# A minibinder for a bacterial glyoxalase-like domain-containing protein

Target sequence: MTPPYLRLRQIALVARALEPVERALTSVLATDVCFRDPGVGKYGLHNALWALGGTFLEVVAPIRDNTAAGRYLDRRGGDGGYMYILDCDDLDARRAQLGALGIRIVQDIRTGDAVLWSETIHLHPKDTGGCLLSIDRHCGGTDMMGGYRWAGPDWQSKARRDVVISGAVMQCDDPAATAARWERLLRRPAAASADGGHELRLDNAVARFVPLADDRGERLSRVLLSCADPAPLFAAAIAIGASVGSSWIEVCGVRFELENRAASVATSATGARS

Starting design: MEFNENFIKIYDPLDFDDDEEVEDLLESYGFEYNPNSGSYPGSYSKNFKDEEEFDRFMSELDKFLYFF

This is the structural model for those sequences.
Amino acid sequence: MTPPYLRLRQIALVARALEPVERALTSVLATDVCFRDPGVGKYGLHNALWALGGTFLEVVAPIRDNTAAGRYLDRRGGDGGYMYILDCDDLDARRAQLGALGIRIVQDIRTGDAVLWSETIHLHPKDTGGCLLSIDRHCGGTDMMGGYRWAGPDWQSKARRDVVISGAVMQCDDPAATAARWERLLRRPAAASADGGHELRLDNAVARFVPLADDRGERLSRVLLSCADPAPLFAAAIAIGASVGSSWIEVCGVRFELENRAASVATSATGARS
Amino acid sequence: MEFNENFIKIYDPLDFDDDEEVEDLLESYGFEYNPNSGSYPGSYSKNFKDEEEFDRFMSELDKFLYFF
């Protein structure tokens, strides 16, 4: 029997143009793109993914007019955070729980074959608040270094193991109300955080909810990275002319918060050490 | 059933930029409608055997998706 889980697997960012953002992130993260998923072409997008332990950073960008992502870019005033992507052990149970709460599922998709499949449900952002949210399940995906169809056939060999995504921060009109909503729909506790916001804890990561910091509305505004040695990432960011602060680097309209935490849940869970 | 090659389900009530056009799109692709049965909302579903047809449908549907 597999223990229950609900984990952060991927943070998606959205950009008007992929190439400059991809160059910047490849430089800062000092690791190559692990996959370009032709499947996002059905949404009118192209993308790049970076594997950070068993977590993934993605950037998507439109390749045609009249796309959902392009409309999102217009409404949010430019590049930024797009989607918080989870996986779980039992998506049928999650579907039933969401249905009982009246949380709308925009799309419910399963693709692949009997050997390698993945399924995803996309939740309606008006019902969740904060950012776009999906809950996925993957064939062979109990081990975070196992099956993950979205990242292609050999991402494990390309994973940078001493940096992992440990969470993301959503700026919200009402952080407490949004945190309470995520707590209800995910069945994971939310509480006041050390930074004065609200924090929901997943098995390997956090979702934080803070007041709006600009005029761009509700959005995923920061990505949290657990990093064994952040100095080279800062040096790379400075070298390419990115905006930096004492603990953050700005690329693609989000701030990457760099922390030297003793162990992230994802790093400890996968046995990755550096 | 553990496997559908390119399966999609879209739940009622529809909430797209133009619900009437989306209904026409679903009908033109031969989606099956599953009526509301107690606590399960009605839904439209299809398992696409042809990946190219699935991608074409998804491209058409994407035109009516919106995020606030």

Every structure and outcome here comes from computational prediction, and none has been measured in an experiment.

## The binder's second helix and surrounding loops

Mutant 1 makes three replacements in the starting design: M1I, I8T and D62Y. The binder's M1 only grazes target R110, while I8, in the first strand, rests against target I109. D62, in the second helix, lies against target Y43, forms a salt bridge with R64 and hydrogen-bonds with A68 and R71. Predicted binding is much weaker, and the starting design remains the current lead. No reliable bound arrangement emerges. Tyrosine cannot keep the salt bridge and threonine offers I109 less hydrophobic surface, so either could contribute.

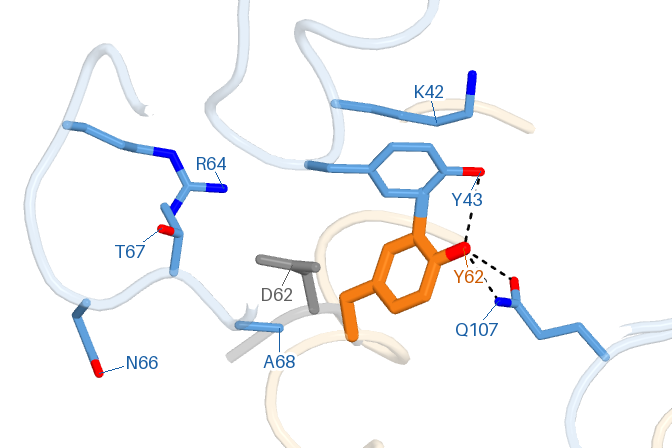
D62Y is shown with target Y43, R64 and A68, with the old side chain gray, the new one orange and target residues blue. Here and below, any dashes link polar atoms that lie close in one sampled model; some don't hold up in repeat predictions, and the text doesn't count them.

Mutant 2 combines two loop replacements, S39N and L65Q. Binder S39 has no consistent contact with the target, and L65 hydrogen-bonds through its backbone to target R71. Computed binding goes up sharply, making this the current lead. N39 hydrogen-bonds to the backbone of target A96 and sits against G99 and A100, while the binder's neighbouring Y40 also engages G99. Q65 keeps the backbone bond. The longer asparagine may anchor its loop on a target helix whose small side chains leave the backbone accessible, though its share cannot be separated from that of Q65.

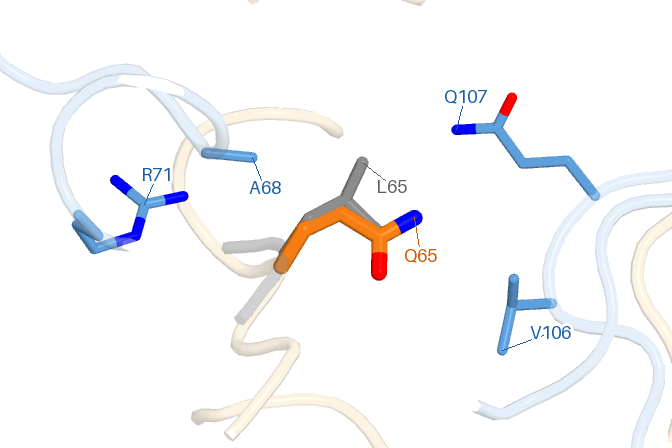
L65Q is shown with target A68, R71, V106 and Q107.

Mutant 3 carries I8V and S59K. Binder I8 contacts target I109, and S59, in the second helix, hydrogen-bonds to the backbone of target K42. The pair is predicted to destabilize the complex greatly and is dropped. The binder's placement becomes uncertain. Valine shortens a hydrophobic contact, and lysine brings a long, positive side chain near target K42 and R64. Both are plausible costs.

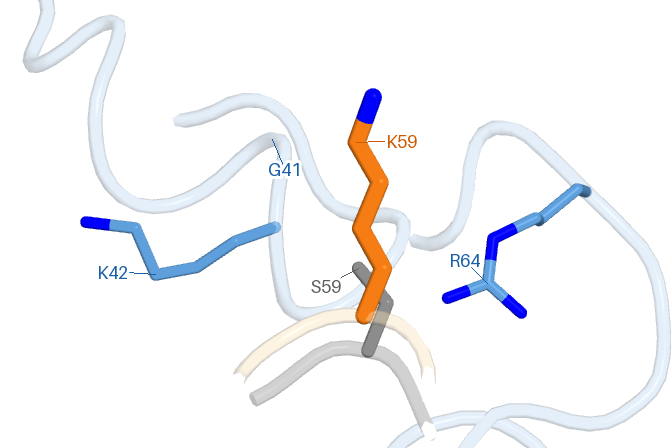
S59K is shown with target G41, K42 and R64.

In mutant 4, the replacements are N39L and K63E. Binder N39 holds the backbone bond to target A96, whereas K63, in the second helix, only brushes target N66 and R71. This is expected to be a much weaker binder, so the current lead stays. L39 makes little contact with A96, G99 or A100, and E63 remains peripheral. Leucine has no side-chain hydrogen-bond donor, which suggests that this site needs polarity more than bulk, although K63E may also matter.

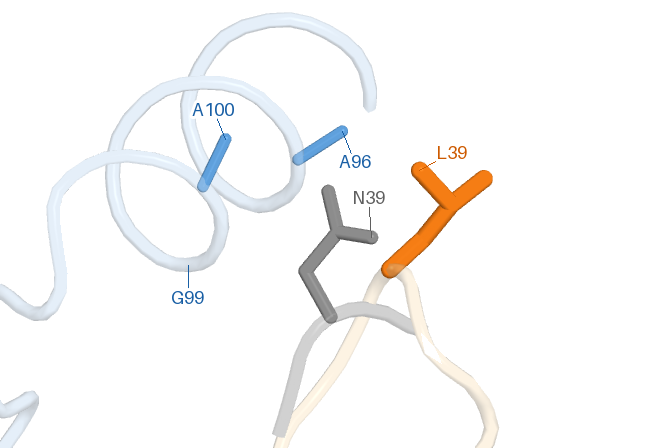
N39L is shown with target A96, G99 and A100.

Mutant 5 brings together F54Y, K63D and Y66F. In the binder's second helix, F54 leans on target K42 and K63 is marginal to the interface, while Y66, in the following loop, lies against target R71. Computed binding goes down steeply, and none of the three is kept. With no dependable model of the complex, the cause is unresolved. The added hydroxyl at 54 might be hard to accommodate, or aspartate might weaken the helix.

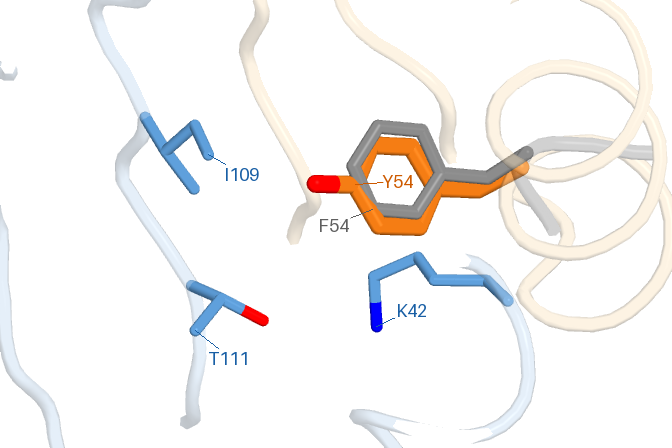
F54Y is shown with target K42, I109 and T111.

## The paired strands and their neighbours

Mutant 6 pairs K9E with D15N. Binder K9 lies against target D108, and their backbones hydrogen-bond as part of a strand pairing between the two proteins. Binder D15, in the loop beyond, forms a salt bridge with target R104 and a hydrogen bond with H124. Predicted binding is far weaker, leaving the current lead in place. The complex cannot be modelled with confidence, but charge offers a likely explanation: glutamate would face the acidic D108, and asparagine gives up the charge that complements R104.

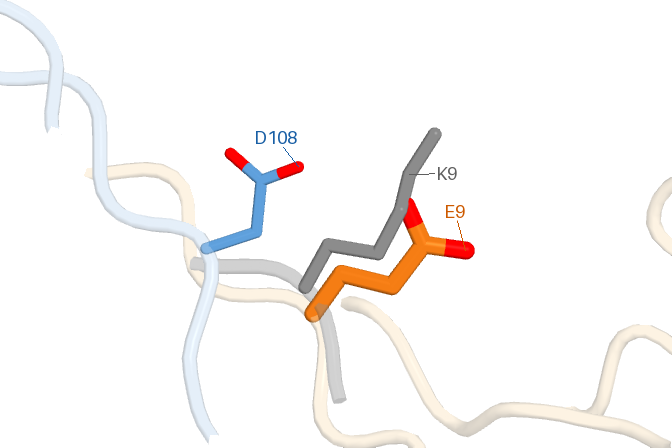
K9E is shown with target D108.

Mutant 7 has the single replacement F7M. Binder F7 shares a backbone hydrogen bond with target R110 and also rests against that residue. Computed binding is essentially unchanged, and the replacement is not adopted. M7 loses the packing but keeps the backbone bond, and binder N6 gains a hydrogen bond to target T111. Position 7 seems to depend more on its backbone than on an aromatic ring.

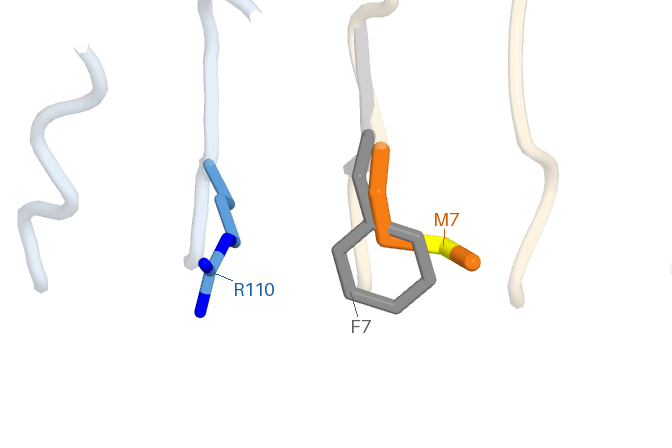
F7M is shown with target R110.

Mutant 8 consists of F7W, K9R and Q65R. Binder F7 and K9 pair with target R110 and D108, and the backbone of Q65 bonds to target R71. Predicted binding stays about level, so the current lead is retained. All three backbone bonds survive. W7 covers target D108 and R110, R65 reaches the backbone of V106, and R9 forms a salt bridge with D108 but approaches the like-charged R95. That repulsion and a lost backbone bond between binder S59 and target K42 may offset the additions.

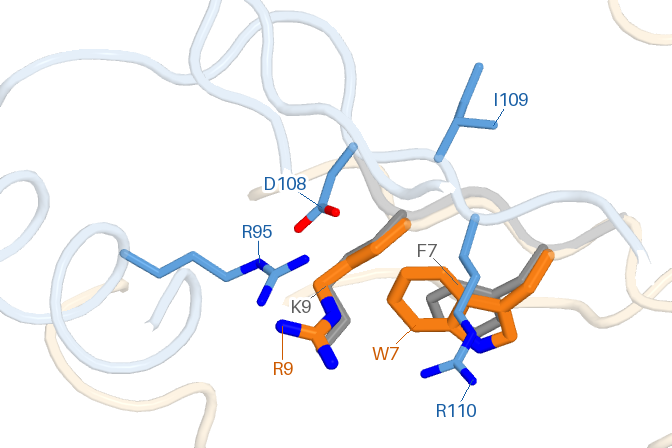
F7W and K9R are shown with target R95, D108, I109 and R110.

Mutant 9 introduces I8Y and Y40S. Binder I8 sits against target I109. Y40, in a binder loop, hydrogen-bonds to the backbones of target G99 and I103 and lies on G99 and I105. These replacements are predicted to destabilize the complex severely and are set aside. Y8 still meets I109 and adds contacts with V106 and Q107, but S40 has no lasting contact, and the backbone bond from binder E5 to target G112 disappears. Serine is probably too short to do tyrosine's work, and the larger residue at 8 may disturb the strand.

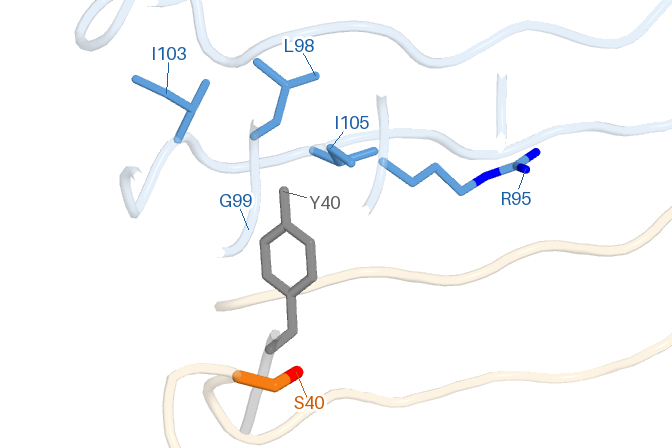
Y40S is shown with target L98, G99, I103 and I105.

Mutant 10 contains I8P, D55N and M58V. Binder I8 touches target I109, while in the second helix D55 meets target K42 and M58 meets both K42 and Y43. The result is expected to be a far weaker binder and is not carried forward. It has no trustworthy bound position. Proline is a natural suspect because it lacks a backbone NH and fits poorly within a strand, but the three effects cannot be separated.

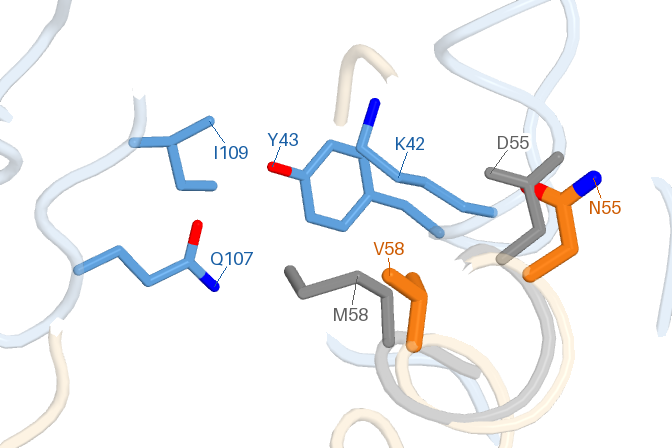
M58V and D55N are shown with target K42, Y43 and I109, with the mutant superimposed on the earlier design's pose.

## The binder's N-terminal segment and the loops

Mutant 11 changes one residue, N6G. Binder N6, in the first strand, makes only glancing contact with target R110 and T111. Predicted binding is stronger, and this becomes the current lead. G6 touches the target just as lightly. Elsewhere, binder M1 settles against target R149, and E5 loses a salt bridge to R110. These contacts do not clearly explain the gain, although glycine's flexibility may let the N-terminus find a better position.

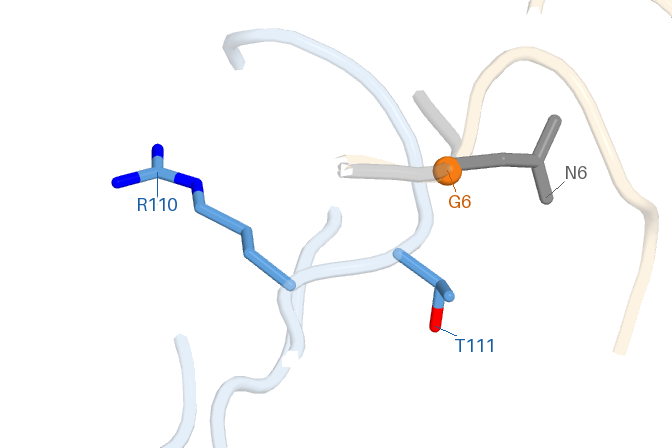
N6G is shown with target R110 and T111.

Mutant 12 combines F7T and D15L. Binder F7 makes its backbone bond to target R110, and D15 holds the salt bridge to R104 and the hydrogen bond to H124. Computed binding goes down, so the current lead is unchanged. T7 preserves the backbone bond, whereas L15 exchanges both polar interactions for contact with target V106. That exchange looks the likelier cause.

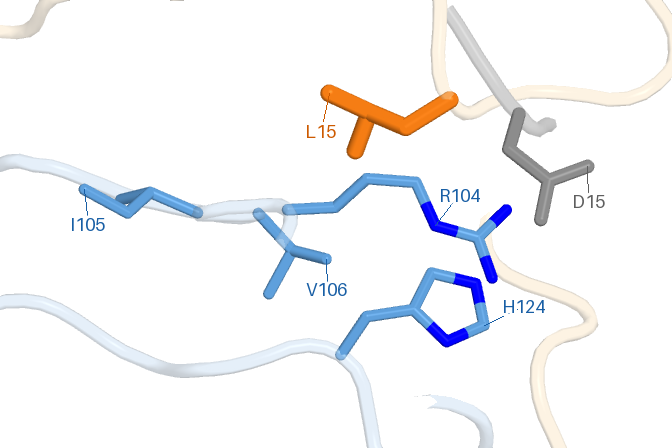
D15L is shown with target R104, V106 and H124.

Mutant 13 carries M1F, F7T and M58V. Binder M1 rests on target F35 and R149, F7 pairs with R110, and M58 lies against K42 and Y43. The combination is predicted to stabilize the complex and takes over as the current lead. F1 nestles among target L116, R149, G152 and P153, while T7 and V58 keep their predecessors' contacts. Binder S59 shifts a hydrogen bond from target K42 to R64. The broad ring probably suits the patch of target loops, and threonine favors strands, but no one replacement can be credited.

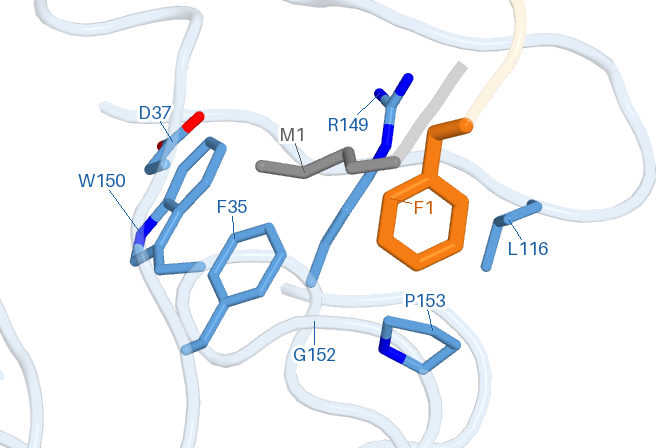
M1F is shown with target F35, L116, R149, G152 and P153.

Mutant 14 makes D15L on its own. Binder D15 still engages target R104 and H124. Predicted binding is weaker, and aspartate stays. L15 again touches only target V106. With the replacement isolated, the likely reading is that a hydrophobic contact here cannot repay the loss of a salt bridge and a hydrogen bond.

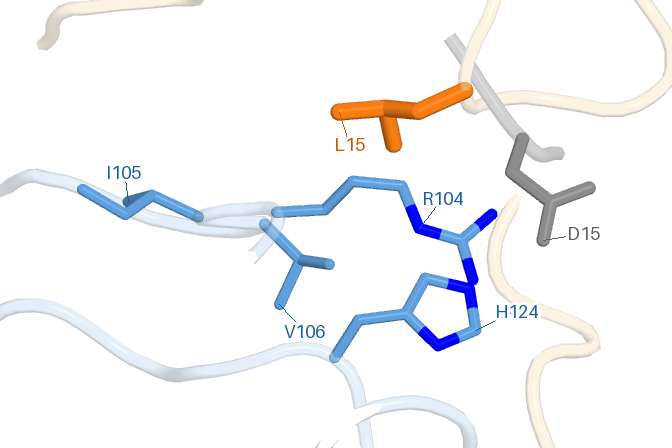
D15L is shown with target R104, I105, V106 and H124.

Mutant 15 involves F1M, T7S and Y40E. Binder F1 occupies the patch around target L116 and P153, T7 pairs with R110, and Y40 bonds to the backbones of G99 and I103. This is expected to be a weaker binder, and the current lead stands. M1 merely skims target R149, and E40 finds no stable partner. The binder also shifts, so S7 pairs with target D108 and N4 takes over R110. Losing two aromatic anchors may let the strand slip, though serine's lower strand preference could contribute.

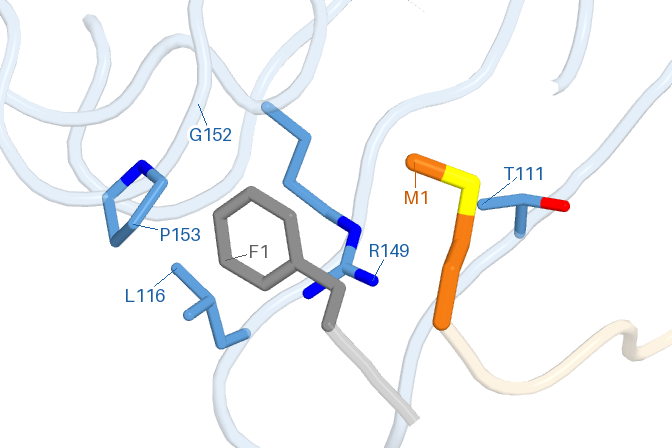
F1M is shown with target L116, R149, G152 and P153.

## The whole interface

The best design overall is mutant 13, which carries M1F, N6G, F7T, S39N, M58V and L65Q. Its predicted binding is much stronger than that of the starting design, and its interface is modelled with confidence.

Final design: FEFNEGTIKIYDPLDFDDDEEVEDLLESYGFEYNPNSGNYPGSYSKNFKDEEEFDRFVSELDKFQYFF

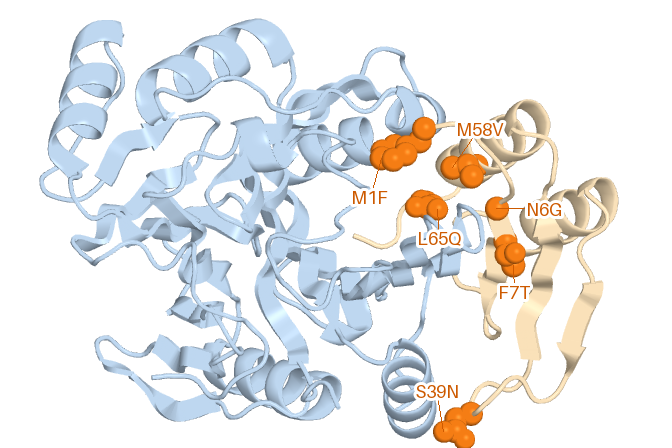
The final complex is shown with the target pale blue, the binder pale orange and the side chains that differ from the start as orange spheres.

The predictions favor a binder strand whose positions 5, 7 and 9 pair through their backbones with target G112, R110 and D108, with Y11 adding a hydrogen bond to D108. Position 7 accepts varied side chains, glycine is favored at 6, and a positive residue appears to suit 9. Isoleucine is the safest choice at 8, where all four alternatives belong to mutants with much weaker predicted binding, though none is tested alone.

Around that strand, the models favor aspartate at 15 for target R104 and H124, asparagine at 39 for the A96 backbone, tyrosine at 40 for G99 and I103, and phenylalanine at 1 for the L116 and P153 patch. The second helix presents hydrophobic residues at 54 and 58 to target K42, with small or acidic polar residues at 55, 59 and 62. The binder's C-terminal loop adds Q65 and aromatic residues near target R71 and P125.

The clearest replacement to avoid is leucine at 15. On evidence from combined replacements, the predictions also disfavor proline in the strand, a negative charge facing target D108, leucine at 39, loss of the tyrosine at 40, lysine at 59 and tyrosine at 62.